User: The target is a bacterial long-chain-fatty-acid--CoA ligase.

Target sequence: MNAFPSTMMDEELNLWDFLERAAALFGRKEVVSRLHTGEVHRTTYAEVYQRARRLMGGLKALGVGVGDRVATLGFNHFRHLEAYFAVPGMGAVLHTANPRLSPREIAYILNHAEDKVLLFDPQLMPLVEALRPELKTVKHFVVMDEKAPRAT

Starting minibinder: MKIPESAMVFLNSDFLGSLAKAKGLPEDLDPNDPDTQKQAVKYVVEQHKRNAAETFAMLGEEVEVKAEKLKAKVKDGFLDVDFVLKLRRVHH

A model of the two together, with the target as the first chain:
Amino acid sequence: MNAFPSTMMDEELNLWDFLERAAALFGRKEVVSRLHTGEVHRTTYAEVYQRARRLMGGLKALGVGVGDRVATLGFNHFRHLEAYFAVPGMGAVLHTANPRLSPREIAYILNHAEDKVLLFDPQLMPLVEALRPELKTVKHFVVMDEKAPRAT
Amino acid sequence: MKIPESAMVFLNSDFLGSLAKAKGLPEDLDPNDPDTQKQAVKYVVEQHKRNAAETFAMLGEEVEVKAEKLKAKVKDGFLDVDFVLKLRRVHH
């Protein structure tokens, strides 16, 4: 479906273009999210853009291209906000997996989806380490560290 | 703005219980019933639409979200849905 010509999208702004312009024009504007703990997280458009840029560059360096599938495994939206922009922004497919499923279910889903990259929250490292031997399509495991995403 | 999305769920008792509660349906839904499967697809798509709206709300942006190009498959209690979210900013 996503292989259709761009003519079906001529009325829509590029998702990446939106984020870039928001950061340039309203860079100090707050981005607020509520964590599952009840804690409120605050950041800025500029910071979201910079993190998304780093992630996009990292995914390109890992060989992620148009149509490739990138999975996320995490508990709250703000840690995956940059993936939400970077992955579709480069023409890849975002696949959000539920970390509350059993490890068996997660492995089945990731293999079925043929996900190439797994992005995950640092607190899920033990789960991801348990999953590694069962994951057949994931070539790169990337922890979404507060400083920068890094391959493991 | 268009976001290709993929969603995959097991139609297990936990999922079906959540579906039944959300839709006001009987609690003993049969994962092999075609009507249950159609409701499951709608429910999953609506959750992804809500997530997209909430994501843009974190940015202080109000968006209208529609789902397009929906393809759904169900086999042995496993639901596999591909679709595209189309987002438009609400102007004020």

Expert: Every structure here, and every gain, loss or lack of effect, is a computational estimate rather than a measurement.

User: If the binder carries p.Lys2Arg/p.Leu87Phe, does binding get stronger?

Expert: No, predicted binding stays about the same. Binder Arg2 forms a salt bridge with target Glu12 in place of a backbone hydrogen bond. Binder Phe87 rests against target Leu13 and pairs with its backbone, whereas leucine only grazes Glu12. These contacts bring no clear benefit, so the starting design remains the reference.

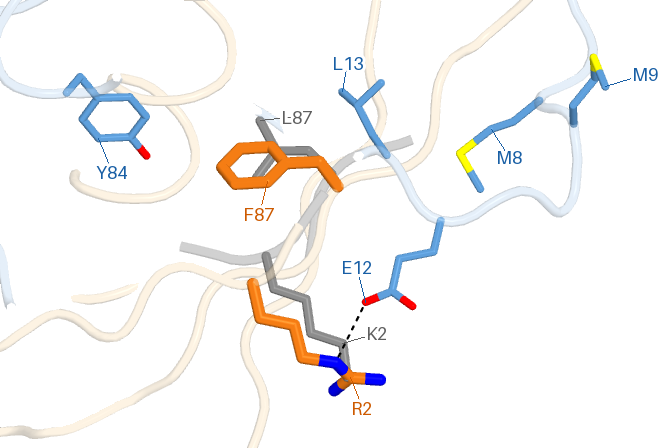
Binder p.Lys2Arg/p.Leu87Phe near target Glu12 and Leu13, with old side chains gray, new ones orange and target residues blue. The close-ups each come from a single predicted structure, whose polar contacts are dashed; the text goes by what most predictions agree on, which may be fewer bonds.

User: True or false: relative to the reference, p.Phe78Met favors binding.

Expert: False; modelled binding is essentially unaffected. On the binder's fourth strand, Phe78 lies against target helix residues Tyr108, Ile109 and His112. Methionine keeps only Tyr108, and the pose shifts. A flexible hydrophobic side chain seems an adequate substitute, but is not adopted.

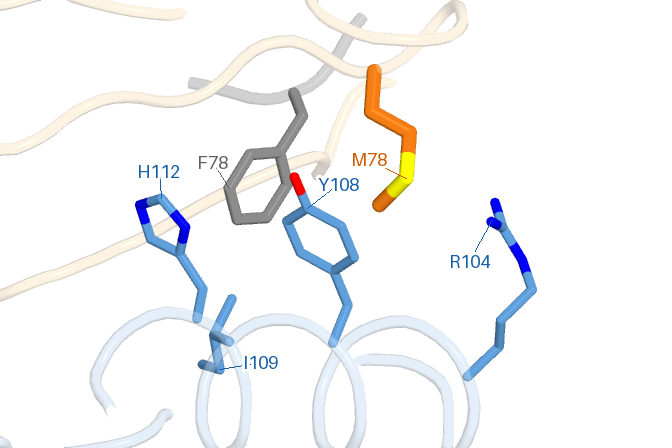
Binder p.Phe78Met beside target Tyr108, Ile109 and His112.

User: Explain briefly how p.Met58Lys/p.Asp80Val changes binding.

Expert: It erodes predicted binding. In the reference, binder Met58 touches target His77 and Leu81, and binder Asp80 hydrogen-bonds to target His112. The mutant cannot be placed reliably. Lysine's charge may suit that partly hydrophobic patch poorly, though neither mutation is tested alone.

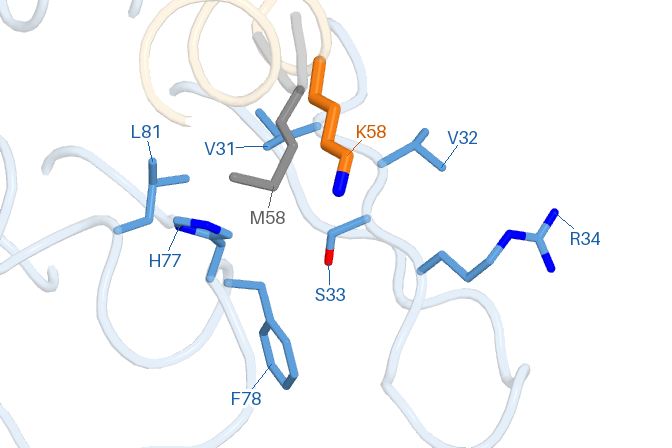
Binder p.Met58Lys, overlaid on the reference pose, near target Val31, His77 and Leu81.

User: Would p.Thr55His strengthen binding?

Expert: Yes, it is predicted to. On the binder's second helix, Thr55 touches target Tyr84; histidine keeps that contact and also reaches target Leu81. Its larger, polar ring plausibly covers this helical surface better. This mutant becomes the reference.

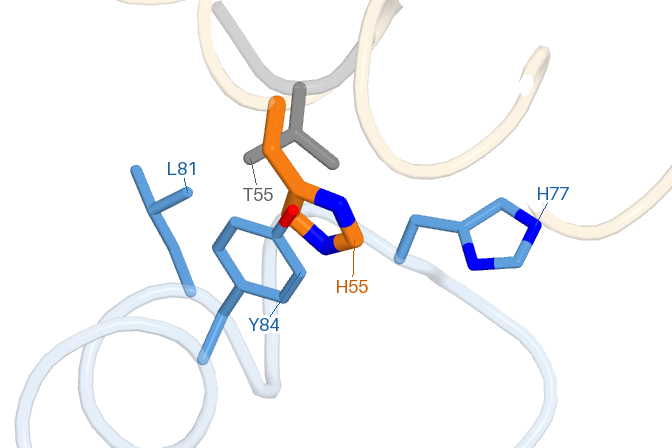
Binder p.Thr55His with target His77, Leu81 and Tyr84.

User: True or false: p.Met8Ala improves on that reference.

Expert: False; computed binding weakens. Met8, on the binder's first strand, spans target Ile109, His112 and Ala113, while alanine reaches only Ile109. The lost packing probably outweighs gains elsewhere, including a backbone hydrogen bond between binder Ser6 and target Leu94.

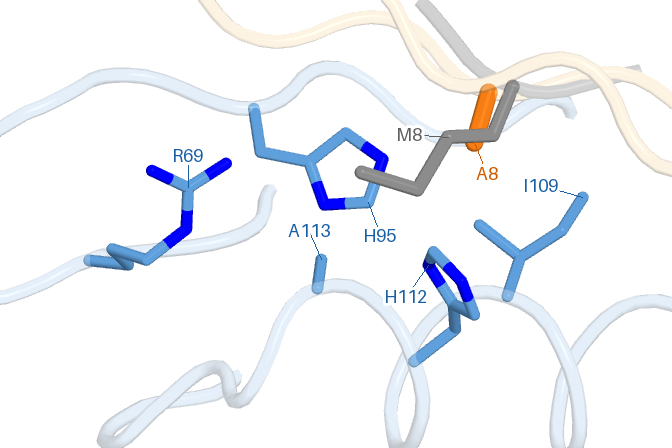
Binder p.Met8Ala facing target Ile109, His112 and Ala113.

User: What does p.His55Asp/p.Phe56Leu do to binding?

Expert: It sharply reduces predicted binding. Reference His55 contacts target Leu81 and Tyr84, and binder Phe56 sits among target Leu15, Phe18 and Phe85. No trustworthy pose emerges for the mutant. Adding a charge while shrinking its neighbor may spoil this hydrophobic fit, but the effects cannot be separated.

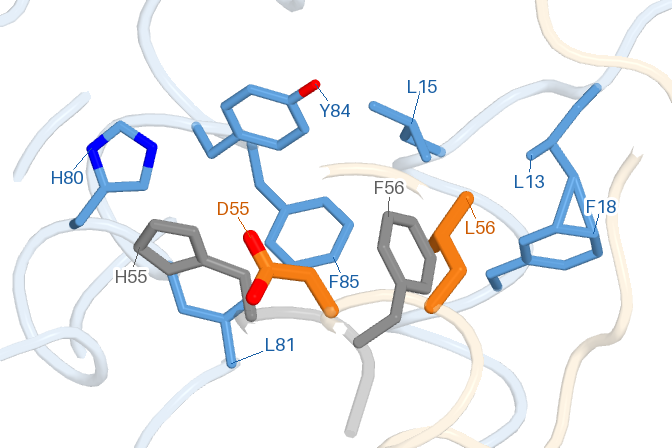
Binder p.His55Asp/p.Phe56Leu near target Leu15, Phe18, Leu81, Tyr84 and Phe85.

User: With p.Ala40Val/p.Phe78Thr, does the binder hold more tightly?

Expert: No, its predicted hold weakens. Binder Thr78 only brushes target Tyr108, giving up phenylalanine's broad coverage of that helix, and the pose moves. Binder position 40 has no stable target contact either way. Since methionine is tolerated at 78, threonine may be too short or polar, although Val40 could also contribute.

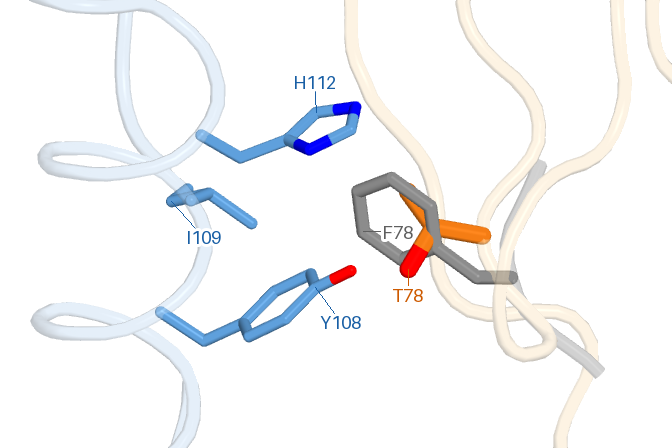
Binder p.Phe78Thr opposite target Tyr108, Ile109 and His112.

User: True or false: p.Met1Phe/p.His55Phe favors binding.

Expert: False; it is expected to disfavor binding. Reference Met1 touches target Asn14 and Leu15 and makes a backbone hydrogen bond with Glu12, while binder His55 meets target Leu81 and Tyr84. The mutant's placement is uncertain, so contacts cannot show which phenylalanine is responsible.

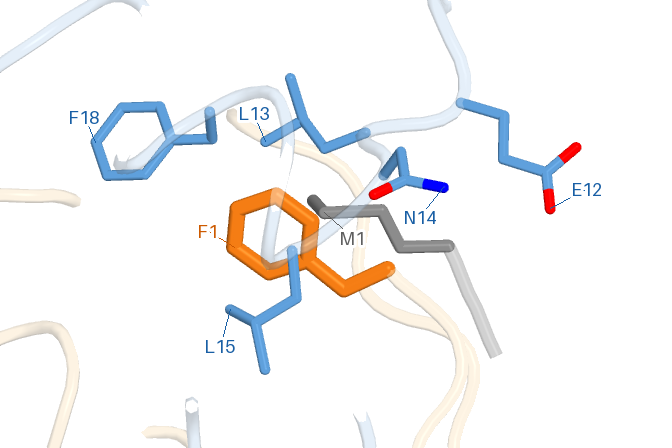
Binder p.Met1Phe near target Glu12, Asn14 and Leu15.

User: How does p.Gly60Pro/p.Phe78Tyr affect binding?

Expert: Predicted binding falls steeply, and no dependable pose remains. Reference Gly60 sits in a loop grazing target Tyr45, where proline could restrict the backbone. Tyrosine adds a hydroxyl to the binder ring that covers target Tyr108, Ile109 and His112. Either change could be at fault.

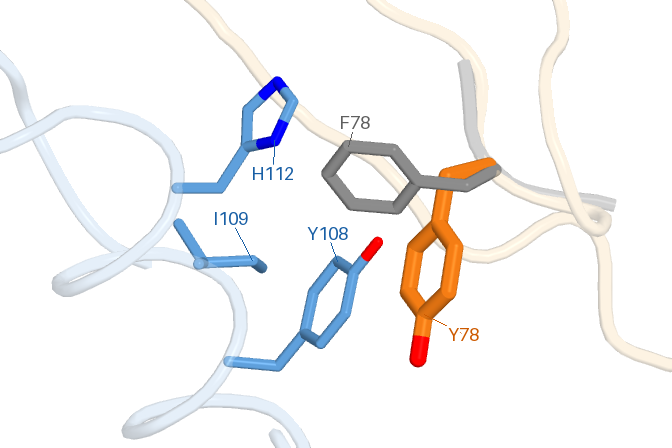
Binder p.Phe78Tyr, overlaid on the reference pose, beside target Tyr108, Ile109 and His112.

User: If the binder carries p.Met8Gln/p.Phe56Asn, is binding stronger?

Expert: No, computed binding is about level. Binder Gln8 keeps target Ile109, loses His112 and Ala113, and hydrogen-bonds to His95. Binder Asn56 trades packing against target Leu15, Phe18 and Phe85 for a hydrogen bond to Tyr84. The polar contacts may offset the lost packing. The reference is unchanged.

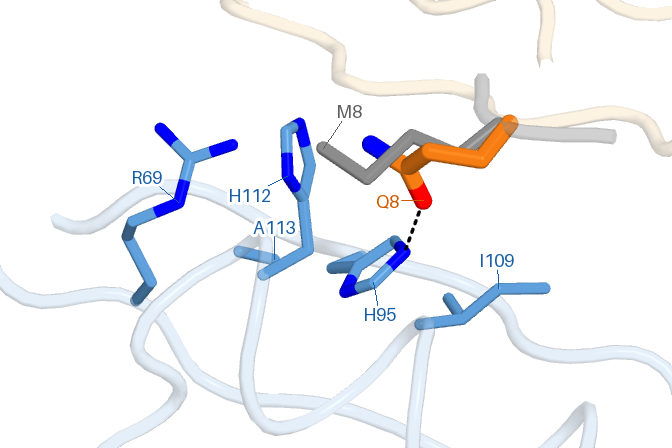
Binder p.Met8Gln among target His95, Ile109, His112 and Ala113.

User: True or false: p.Ile3Met/p.Pro4Ala helps binding.

Expert: True; predicted binding improves greatly. Binder Met3 keeps isoleucine's contacts with target Tyr84 and Pro88, though not Leu15. Where proline only skims target Val93 and Leu94, Ala4 nestles against Val93 and hydrogen-bonds to the Leu94 backbone. Binder Ser6 also pairs with that backbone and touches target His95, while binder Glu5 hydrogen-bonds to target Tyr84.

Alanine has the backbone NH that proline lacks, which may let the binder's first strand pair with the target strand, although Met3's share is not isolated. Both mutations join His55 in the reference.

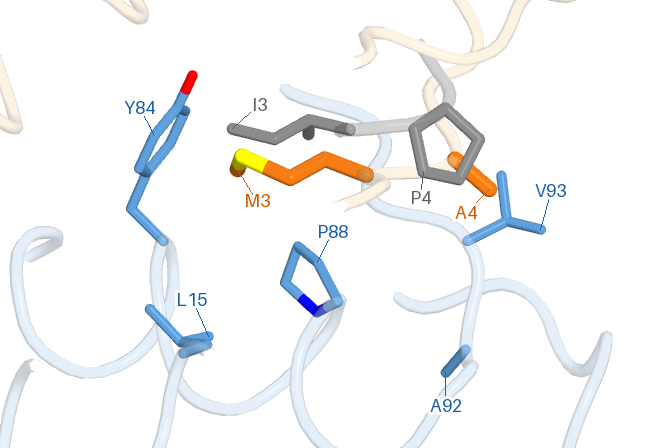
Binder p.Ile3Met/p.Pro4Ala alongside target Leu15, Tyr84, Pro88 and Val93.

User: Describe the effect of p.His48Leu.

Expert: It severely weakens modelled binding. Neither residue at this position on the binder's second helix contacts the target consistently, so the contacts do not explain the loss. Histidine might support the binder's own structure.

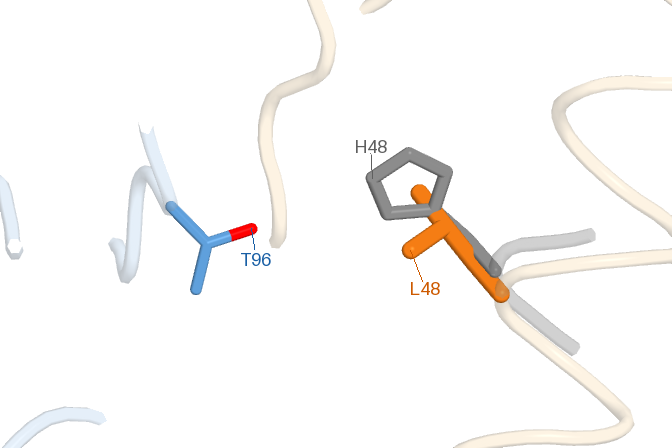
Binder p.His48Leu with target Thr96.

User: Would p.Met3Phe/p.Arg88Lys tighten binding?

Expert: No, predicted binding becomes much weaker. Binder Phe3 keeps target Tyr84 and Pro88 and adds Leu15, but binder Ala4 and Glu5 lose their hydrogen bonds to target Leu94 and Tyr84, respectively. The rigid ring may push the strand out of alignment. Binder position 88 has no lasting target contact before or after, though an effect there remains possible.

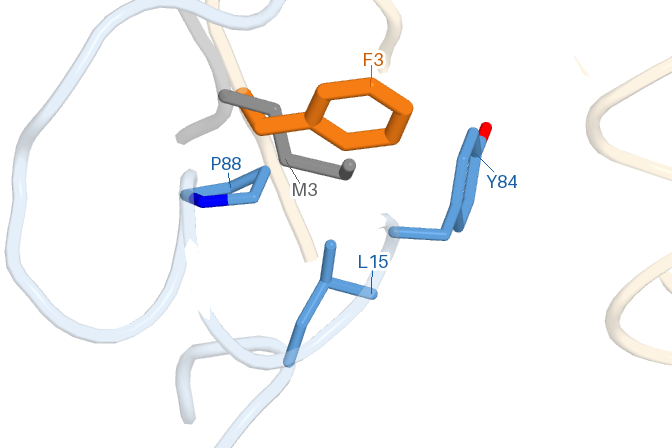
Binder p.Met3Phe beside target Leu15, Tyr84 and Pro88.

User: True or false: p.Asn51Thr/p.Asp82Gln favors binding.

Expert: False; computed binding declines. Neutral Gln82, on the binder's fourth strand, loses aspartate's salt bridge to target Arg69, and binder Ser6 loses its hydrogen bond to the same arginine. Binder position 51 only skirts target His77 and Tyr84 either way, making the missing charge the likelier cause.

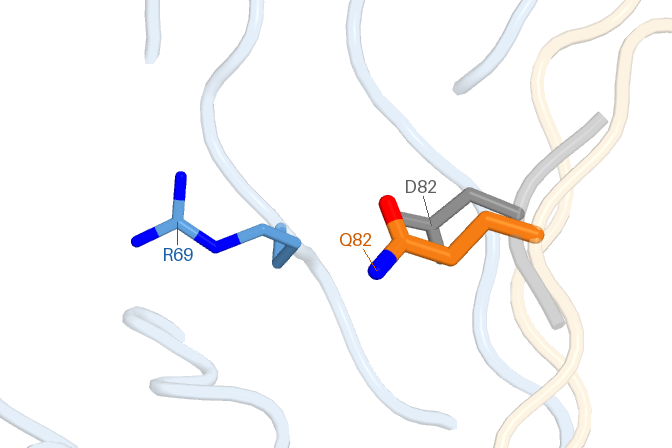
Binder p.Asp82Gln with target Arg69.

User: Explain how p.Glu5Leu/p.Phe56Arg changes binding.

Expert: It lowers predicted binding. Binder Leu5 touches target Leu94 but cannot keep glutamate's hydrogen bond to Tyr84. Binder Arg56 retains target Phe18 and loses Leu15 and Phe85. The Asn56 mutant tolerates losing that packing, so arginine's charge or the missing hydrogen bond may matter more.

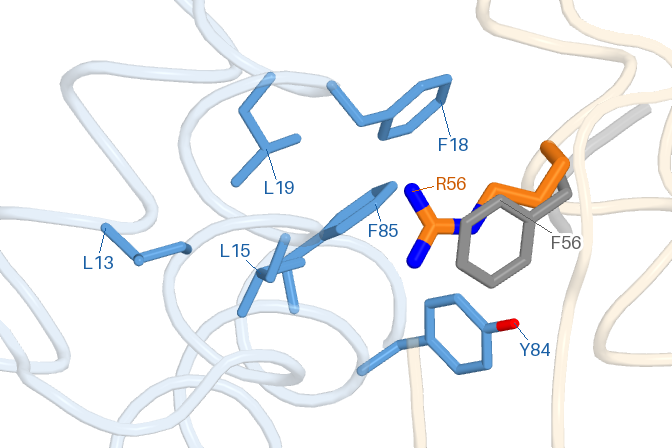
Binder p.Phe56Arg among target Leu15, Phe18 and Phe85.

User: If the binder carries p.Asp80Ala/p.Phe83Leu, does binding strengthen?

Expert: Yes, predicted binding strengthens. On the binder's fourth strand, Ala80 gives up a hydrogen bond to target His112 and now scarcely reaches it, while binder position 83 still lacks a steady target contact. Binder Met8 gains contact with target His95. These changes do not clearly explain the improvement or credit either mutation. Both enter the reference.

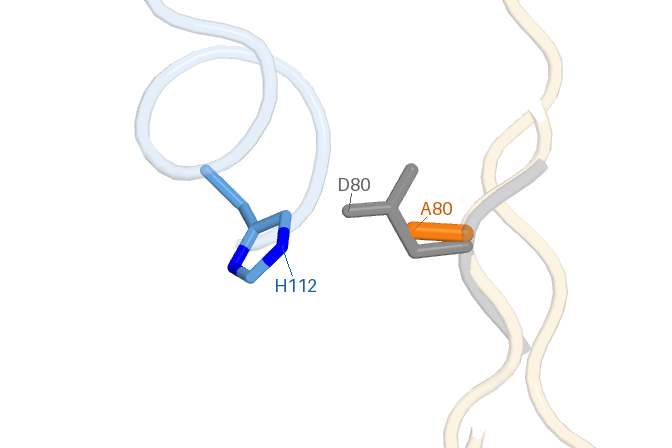
Binder p.Asp80Ala next to target His112.

User: True or false: p.Lys2Gln/p.Met8Ile benefits binding.

Expert: False; modelled binding drops. Binder position 2 still just grazes target Leu15, and Ile8 keeps methionine's target partners, His95, Ile109, His112 and Ala113. However, binder Phe10 loses target Tyr108 and Ile109, and binder Phe78 loses target His112. Isoleucine's branching near the backbone may disturb these nearby rings.

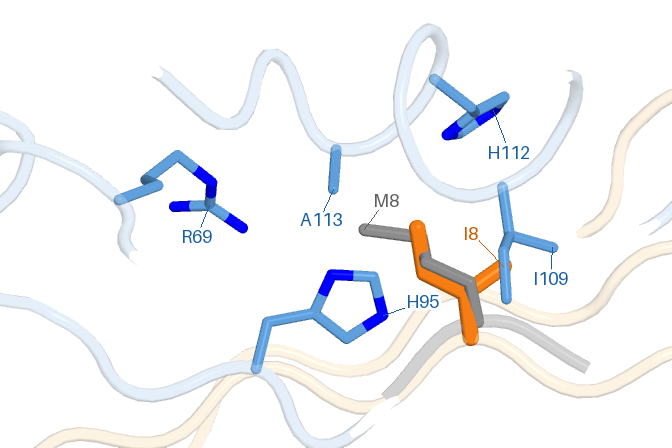
Binder p.Met8Ile facing target His95, Ile109, His112 and Ala113.

User: What effect does p.Phe10Trp/p.Ala52Ile have?

Expert: It greatly erodes predicted binding. Binder Trp10 keeps target Glu105 but loses Tyr108 and Ile109, suggesting the larger ring fits poorly. Binder Ile52 presses against target Tyr84, which alanine hardly reaches, and binder Glu5 loses its hydrogen bond to that tyrosine. Added bulk at either site could be responsible, and the reference stands.

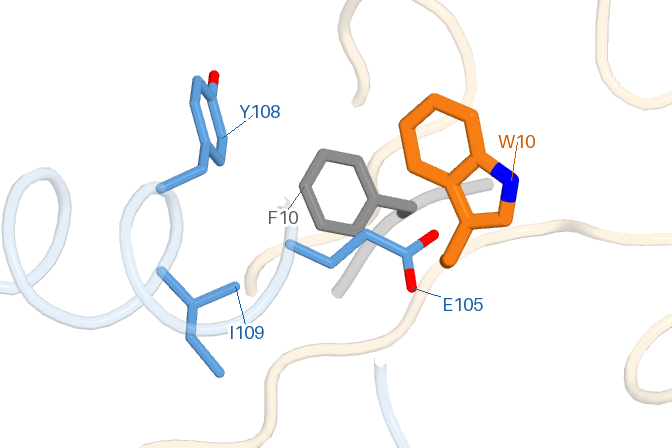
Binder p.Phe10Trp near target Glu105, Tyr108 and Ile109.

User: Which design comes out best, and what does this target want from a binder?

Expert: The best carries p.Ile3Met/p.Pro4Ala/p.Thr55His/p.Asp80Ala/p.Phe83Leu. It is predicted to bind far better than the starting design, with a confidently modelled interface.

Final sequence: MKMAESAMVFLNSDFLGSLAKAKGLPEDLDPNDPDTQKQAVKYVVEQHKRNAAEHFAMLGEEVEVKAEKLKAKVKDGFLAVDLVLKLRRVHH

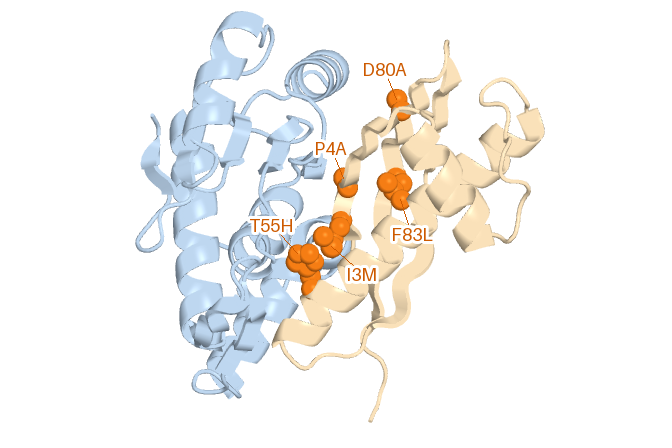
The whole final complex, with the target pale blue, the binder pale orange and side chains that differ from the start as orange spheres.

The predictions favor a first strand whose backbone pairs with target Leu94 through binder Ala4 and Ser6, alongside a flexible Met3 and a Glu5 that hydrogen-bonds to target Tyr84. Binder Met8, Phe10 and Phe78 supply hydrophobic cover for the target helix around Tyr108 and Ile109, with methionine tolerated at 78. An acidic binder residue at 82 appears to suit target Arg69, and binder Ala80 and Leu83 are favored as a pair.

On the binder's second helix, the predictions favor histidine at 55, against target Tyr84, and keeping His48 despite its lack of steady target contact. Binder Phe56 and Leu59 cover target Phe18 and Phe85, though the binder tolerates Asn56 together with Gln8.

They argue against alanine at binder position 8 and leucine at 48. Less certainly, because these mutations come in pairs, they disfavor proline at 4 or 60, bulky additions at 3, 10 or 52, isoleucine at 8, threonine or tyrosine at 78, and charges at 55, 56 or 58.